Tuning a minibinder against an acidobacterial cupin domain

An arginine on one of the target's strands stood out at this site, offering a positive charge right beside a patch of hydrophobic side chains. The target was a cupin type-2 domain-containing protein from unclassified Acidobacteriota, and the binder was a 77-residue helical miniprotein. All structures and binding changes here came from a computational model, and none was measured.

Target: MMLLMRIDRWDVRRDGPLSEAALQRKLQALGYQVTARTYSSGSASPTCTDSKERIEAVVHGLVKVSIDGEAAILTAGDVVYVPRGAVRRVEVVGTNSAHCLEAVYQTDEDEVA

Starting binder: PPLEDMSADQIRELLRAAARSRGAYRRLIRRLKAASLSKSTVRLWLRILDEVADEPGGFSFWDYLAVRYQLKKAARN

Backbone model:
């Protein structure tokens, strides 16, 4: 079981200005299908396990992401890798909504890992 | 040796080099783009990549994902 989450924080010197489009471009360049999702204040995703690896990226707002019993608070520019089969939950922190990008490998590719 | 024929030790050392050298990284990406690998070989590479990424001085987040992407693309259908 992994004890540390793989997280990256947007760095303007490295990455340029943060934007939804910039985050989306980075994810799409790696072959992910990207879908935007907005979480209402006080909401959370169900705790779930997914057969596909995912990336959760925060465009704005504050979310707590739990993966296999480890949790981190993410905000604008933060991304987290969710391994295939991991137990995952996303919940909004505070009184504002959160806007995220969810990246998934999709379509007719073979499962190799 | 061809990427398909590398041992686990050879794969690990190649990935360690790529994690720590931009030149080695670019060469790895170039070789993966040209490769056609069996599914079993891709599974082996992915397992070792995860191990190397967890080492001190392992891959950055985005480099890790880029190598994963190229490995999946190299898999024979």
């Amino acid at each position: 079981m992994m004890l540390l989450m793989r997280i990256d924080r947007w760095d303007v010197r490295r990455d340029g200005p943060l934007s939804e489009a910039a985050l989306q471009r980075k994810l799409q360049a790696l072959g992910y299908q990207v879908t935007a999702r907005t979480y209402s204040s006080g909401s959370a995703s169900p705790t779930c396990t997914d057969s596909k690896e995912r990336i959760e990226a925060v465009v704005h707002g504050l979310v707590k992401v739990s993966i296999d019993g480890e949790a981190a608070i993410l905000t604008a520019g933060d991304v987290v890798y969710v391994p295939r089969g991991a137990v995952r939950r996303v919940e909004v922190v505070g009184t504002n909504s959160a806007h995220c990008l969810e990246a998934v490998y999709q379509t007719d590719e073979d499962e190799v890992a | 040796p061809p990427l398909e024929d590398m041992s686990a030790d050879q794969i690990r050392e190649l990935l360690r080099a790529a994690a720590r050298s931009r030149g080695a990284y670019r060469r790895l990406i170039r070789r993966l783009k040209a490769a056609s690998l069996s599914k079993s070989t891709v599974r082996l590479w992915l397992r070792i990549l995860d191990e190397v990424a967890d080492e001190p001085g392992g891959f950055s987040f985005w480099d890790y994902l880029a190598v994963r992407y190229q490995l999946k693309k190299a898999a024979r259908n």

Every mutation below was made in the binder, on top of the current lead, which at first was the starting sequence.

Design 1 was Asp50Trp + Phe61Ile + Ala66Val + Tyr69Ile. In helix 4, Phe61 had lain against target Arg6 to Asp8 and Val79 to Tyr81, Tyr69 against Leu30, Gly31 and Tyr105, and Ala66 near Leu30. Asp50, in helix 3, had grazed Arg6. The variant was predicted to bind worse. Trp50 picked up target Arg6 and Tyr81, but Ile61 lost the Val79 to Tyr81 stretch and Ile69 kept only Leu30, so the smaller side chains may have covered too little surface.

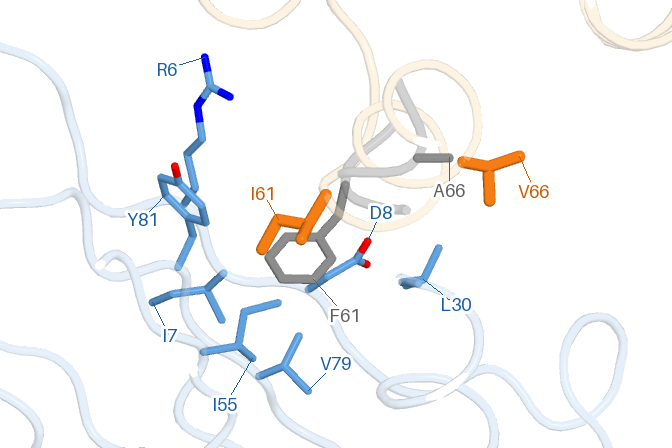
Phe61Ile and Ala66Val near target Arg6, Leu30 and Tyr81, with old side chains gray, new ones orange and target residues blue. Only one of the repeated predictions is pictured each time, with dashes for its possible hydrogen bonds; the text follows the consensus of the predictions, so the two can differ.

Design 2 was Leu65Phe + Lys72Arg + Ala75Val. Leu65 had rested on target Leu30, Ile55 and Tyr81, Lys72 had paired with Glu53 and leaned on Tyr105, and Ala75 had brushed Val112. In silico, affinity rose, and this became the current lead. Phe65 traded target Ile55 for Arg6, Arg72 kept the lysine's partners, and Val75 stayed marginal. These contacts did not clearly explain the gain.

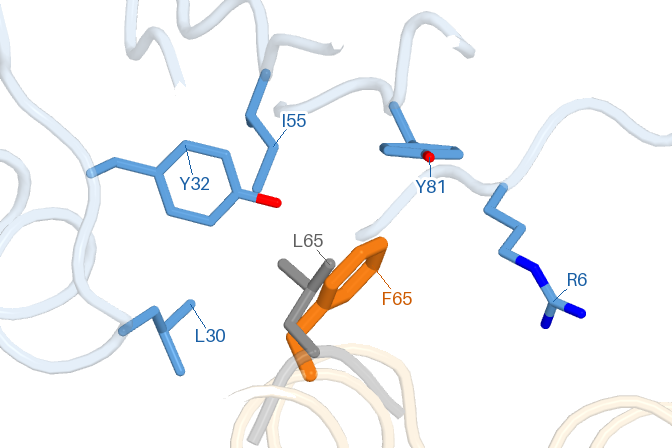
Leu65Phe among target Arg6, Leu30, Ile55 and Tyr81.

Design 3 was Ala53Ser + Phe65Ile + Arg68Lys + Tyr69Phe. Ala53 had skimmed target Arg6, Phe65 had met Arg6, Leu30 and Tyr81, Arg68 had bonded to Glu53 and Tyr81, and Tyr69 had covered Leu30 and Gly31. Relative to the current lead, it was predicted to bind better, and it took over. Ile65 reached target Tyr32 and Ile55 in place of Arg6, while the other new residues kept their predecessors' partners. Binder Phe61 and Tyr64 also regained target Tyr81. The branched isoleucine may have let the helix seat better, though no mutation was tested alone.

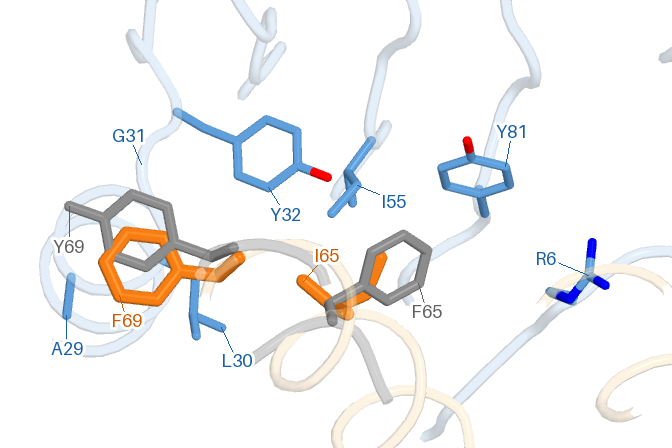
Phe65Ile and Tyr69Phe beside target Leu30, Gly31, Tyr32 and Ile55.

Design 4 was Lys39Leu + Leu46Phe + Ile65Leu + Arg72Tyr. Lys39 had touched target Val112, with Leu46 nearby, and Ile65 had sat in its hydrophobic patch. Arg72 had held target Glu53, Tyr105 and, by now, the Ala113 backbone. From what the model said, binding likely fell sharply. Tyr72 still packed but lost the salt bridge and backbone hydrogen bond, and Leu65 missed target Tyr32. A neutral ring was plausibly a poor partner for the glutamate.

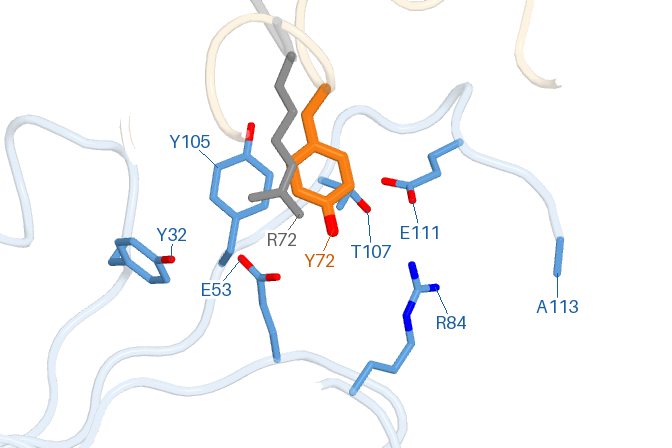
Arg72Tyr near target Glu53, Tyr105 and Ala113.

Design 5 was Ser53Ile + Phe61Tyr + Arg72Asp. Ser53 had grazed target Arg6, Phe61 had spanned the strands, and Arg72 had paired with Glu53. The predicted grip loosened greatly, and no reliable complex emerged. An aspartate would be expected to repel target Glu53, and a hydroxyl at binder position 61 might be hard to bury.

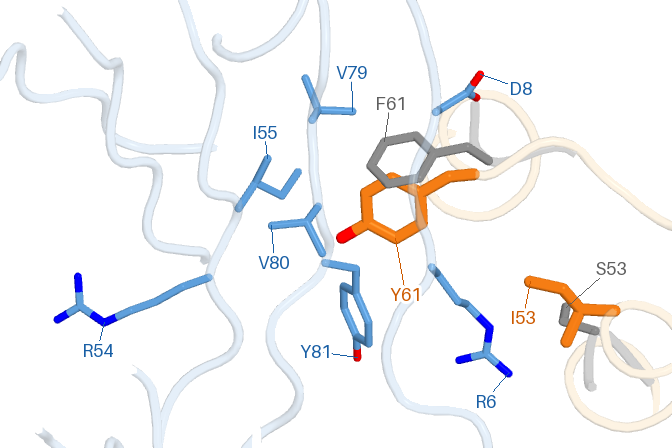
Phe61Tyr and Ser53Ile near target Arg6, Asp8, Val79 and Tyr81.

Design 6 was Ser53Arg + Ala66Tyr + Phe69Leu. Ser53 and Ala66 had been at the fringes of target Arg6 and Leu30 respectively, and Phe69 had covered Leu30 and Gly31. The combination was modelled as affinity-reducing. Tyr66 gained packing on target Leu30, but Leu69 lost Gly31 and Arg53 brought its positive charge close to Arg6. Either repulsion or the missing ring could have been responsible.

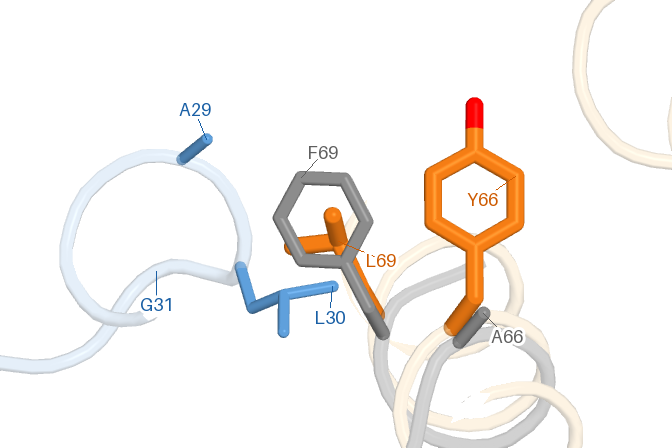
Phe69Leu and Ala66Tyr beside target Ala29, Leu30 and Gly31.

Design 7 was Lys39Gln + Leu46Tyr + Asp50Arg + Ala66Leu. Lys39 had rested on target Val112, Asp50 had made a backbone hydrogen bond with Arg6, and Leu46 and Ala66 had made only glancing contacts. This variant was expected to bind far worse. Tyr46 found target Glu111, but the Arg6 bond vanished, and both Gln39 and binder Val42 came off Val112. Helix 3 seemed to have lost its footing.

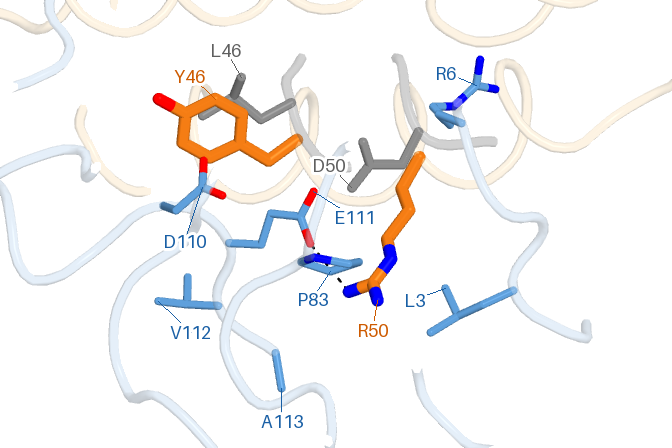
Asp50Arg and Leu46Tyr near target Arg6, Glu111 and Val112.

Design 8 was Ala17Arg + Trp45Phe + Ala66Arg. Ala17 and Trp45 had made no lasting contact with the target, and Ala66 had brushed its Leu30. In silico, affinity was about unchanged, and the current lead stayed. Arg66 packed on target Leu30 while the other two remained uninvolved, suggesting that extra contact at this edge was worth little.

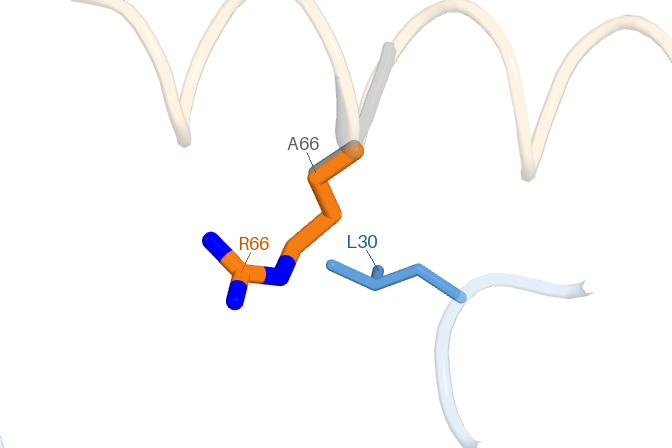
Ala66Arg next to target Leu30.

Design 9 was Tyr64Trp + Lys68Arg + Arg72Lys. Tyr64 had lain on target Arg6 and Tyr81, and both basic residues had paired with Glu53. Against the current lead, it was predicted to bind much worse. Trp64 and Arg68 kept the same partners, and Lys72 retained its salt bridge but lost the target Ala113 backbone. Arginine's broader hydrogen bonding may have mattered, although that loss hardly explained so large a drop.

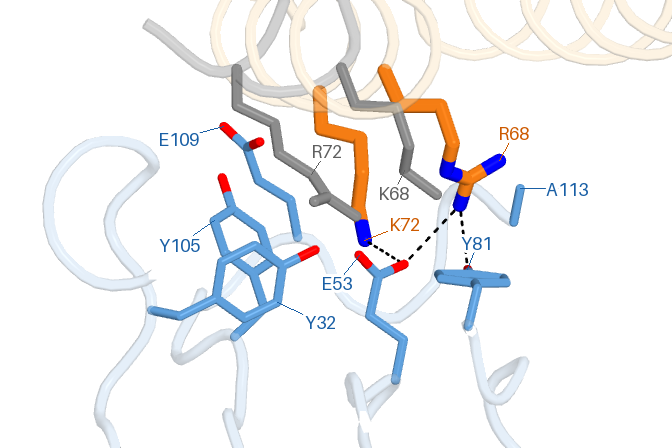
Arg72Lys and Lys68Arg around target Glu53, Tyr81 and Ala113.

Design 10 was Asp50Gln + Ser53Gln + Phe61Met + Tyr64Lys. All of the original residues had been at or near target Arg6, and both rings had also met Tyr81. The model indicated greatly diminished binding and could not place the binder with confidence. Removing both rings while putting a lysine near the target's arginine was a plausible cause.

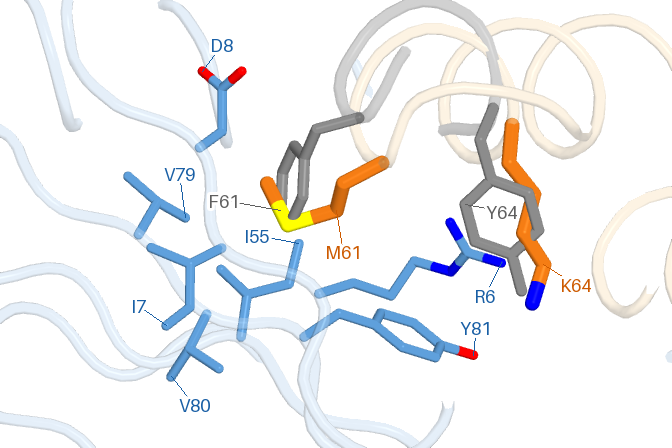
Phe61Met and Tyr64Lys near target Arg6, Val79 and Tyr81.

Design 11 was Tyr64Met + Ile65Tyr + Phe69Met. Tyr64 had touched target Arg6 and Tyr81, Ile65 had nestled among Leu30, Tyr32, Ile55 and Tyr81, and Phe69 had covered Leu30 and Gly31. The computed grip slackened severely, leaving no trustworthy pose. Tyrosine may have been too bulky or polar for position 65, though phenylalanine had fitted earlier and two neighboring rings were also lost.

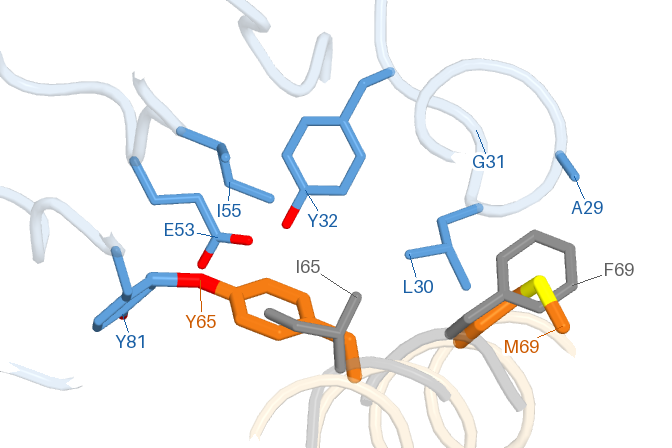
Ile65Tyr and Phe69Met near target Leu30, Tyr32 and Ile55.

Design 12 was Val42Ile + Arg43Phe + Phe61Ile + Tyr64Leu. Val42 had packed on target Val112, Arg43 had skimmed Asp110, and the two rings had shared Arg6 and Tyr81. The set was predicted to be strongly affinity-reducing. Ile42 and Phe43 made no stable contact, Ile61 missed target Ile55, and Leu64 missed Arg6. Binder Trp62 also lost target Leu30 and its hydrogen bond to Asp8. That bond had likewise gone in design 1, hinting that Phe61 helped position its neighbor.

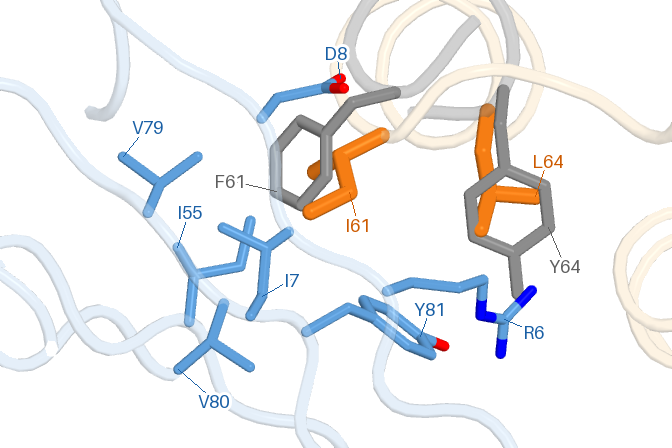
Phe61Ile and Tyr64Leu against target Arg6, Ile55 and Tyr81.

Design 13 was Arg43Ser + Leu46Ser + Phe61Tyr + Trp62Met. Arg43 and Leu46 had grazed the target's tail, and Phe61 had spanned its strands. Trp62 had bonded to target Asp8 and packed on Lys26, Leu27, Leu30 and Val79. The variant was computed to bind far worse, with no dependable complex to inspect. Methionine could offer neither the indole's hydrogen bond nor its broad face, which may have contributed.

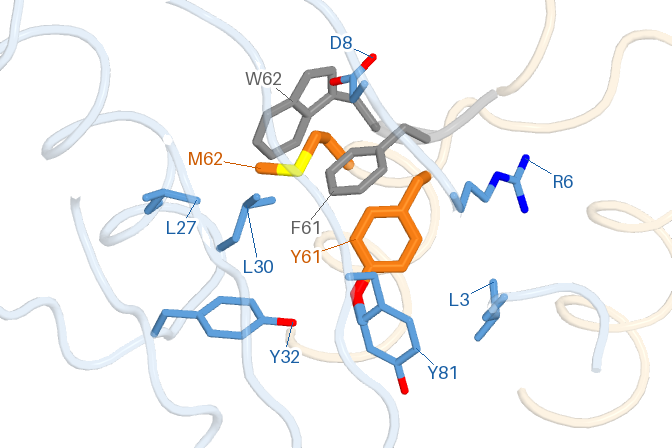
Phe61Tyr and Trp62Met near target Asp8, Leu27 and Leu30.

Design 14 was Leu46Gly + Asp50Thr + Tyr64Gly. Leu46 had brushed target Val112 and Ala113, Asp50 had bonded to Arg6, and Tyr64 had lain on Arg6 and Tyr81. In silico, affinity dropped. Thr50 and Gly64 no longer held the target, and glycines could also have destabilized the binder's helices.

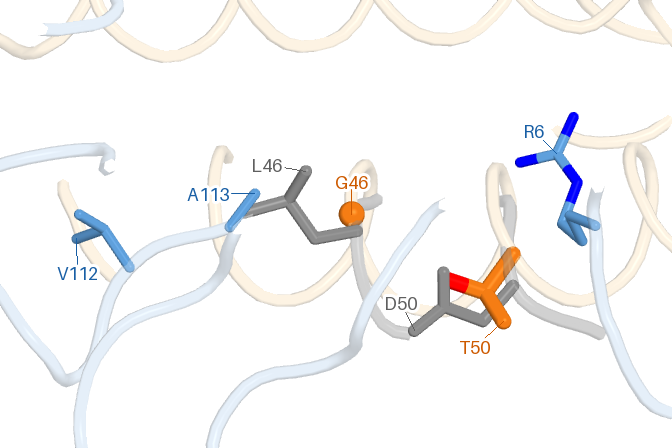
Leu46Gly and Asp50Thr near target Arg6, Val112 and Ala113.

Design 15 was Ser53Glu + Phe61Met + Lys68His + Arg72Tyr. Ser53 had skimmed target Arg6, Phe61 had covered the strands, and Lys68 and Arg72 had both paired with Glu53. Compared with the current lead, it was expected to bind much worse, and its pose was uncertain. Losing both positive charges along with the central ring likely removed too much.

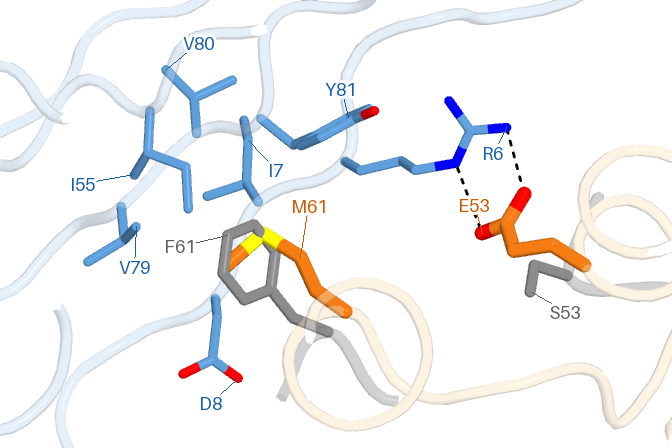
Phe61Met and Ser53Glu near target Arg6, Ile55 and Tyr81.

Design 16 was Ile65Leu + Lys68Tyr + Phe69Val + Val75Phe. Ile65 and Phe69 had shared target Leu30, Lys68 had bonded to Glu53 and Tyr81, and Val75 had grazed Val112. By the model's account, binding likely fell steeply, and no convincing arrangement was found. A lost salt bridge and thinner cover over target Leu30 were reasonable suspects.

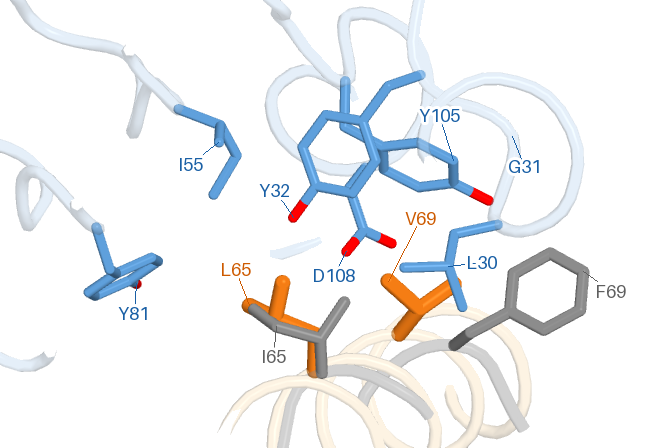
Ile65Leu and Phe69Val near target Leu30, Gly31 and Tyr32.

The best overall was design 3, which had a confident modelled interface and was predicted to bind far better than the start. It carried Ala53Ser + Leu65Ile + Arg68Lys + Tyr69Phe + Lys72Arg + Ala75Val.

Final binder: PPLEDMSADQIRELLRAAARSRGAYRRLIRRLKAASLSKSTVRLWLRILDEVSDEPGGFSFWDYIAVKFQLRKAVRN

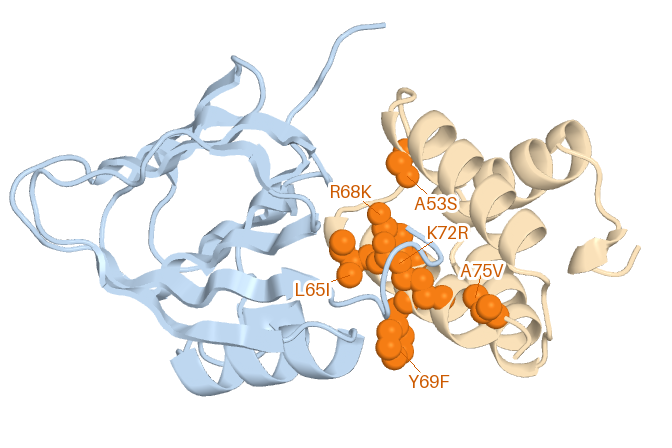
The whole final complex, with the target pale blue, the binder pale orange and side chains that differ from the start as orange spheres.

Since mutations always came in groups, the lessons for single positions were inferences. The predictions favored a hydrophobic face on binder helix 4: Phe61 across the target's strands, Trp62 between target Asp8 and Leu30, Tyr64 on target Arg6 and Tyr81, Ile65 reaching target Tyr32 and Ile55, and a ring at 69 over target Leu30 and Gly31. They also favored Lys68 and Arg72 facing target Glu53. On helix 3, Asp50 and Asp54 suited target Arg6, while Lys39 and Val42 held target Val112. Added bulk at binder position 66 brought no evident benefit. The predictions argued against replacing Phe61, stripping the neighboring rings, adding positive charge beside target Arg6, or putting neutral or acidic residues opposite target Glu53.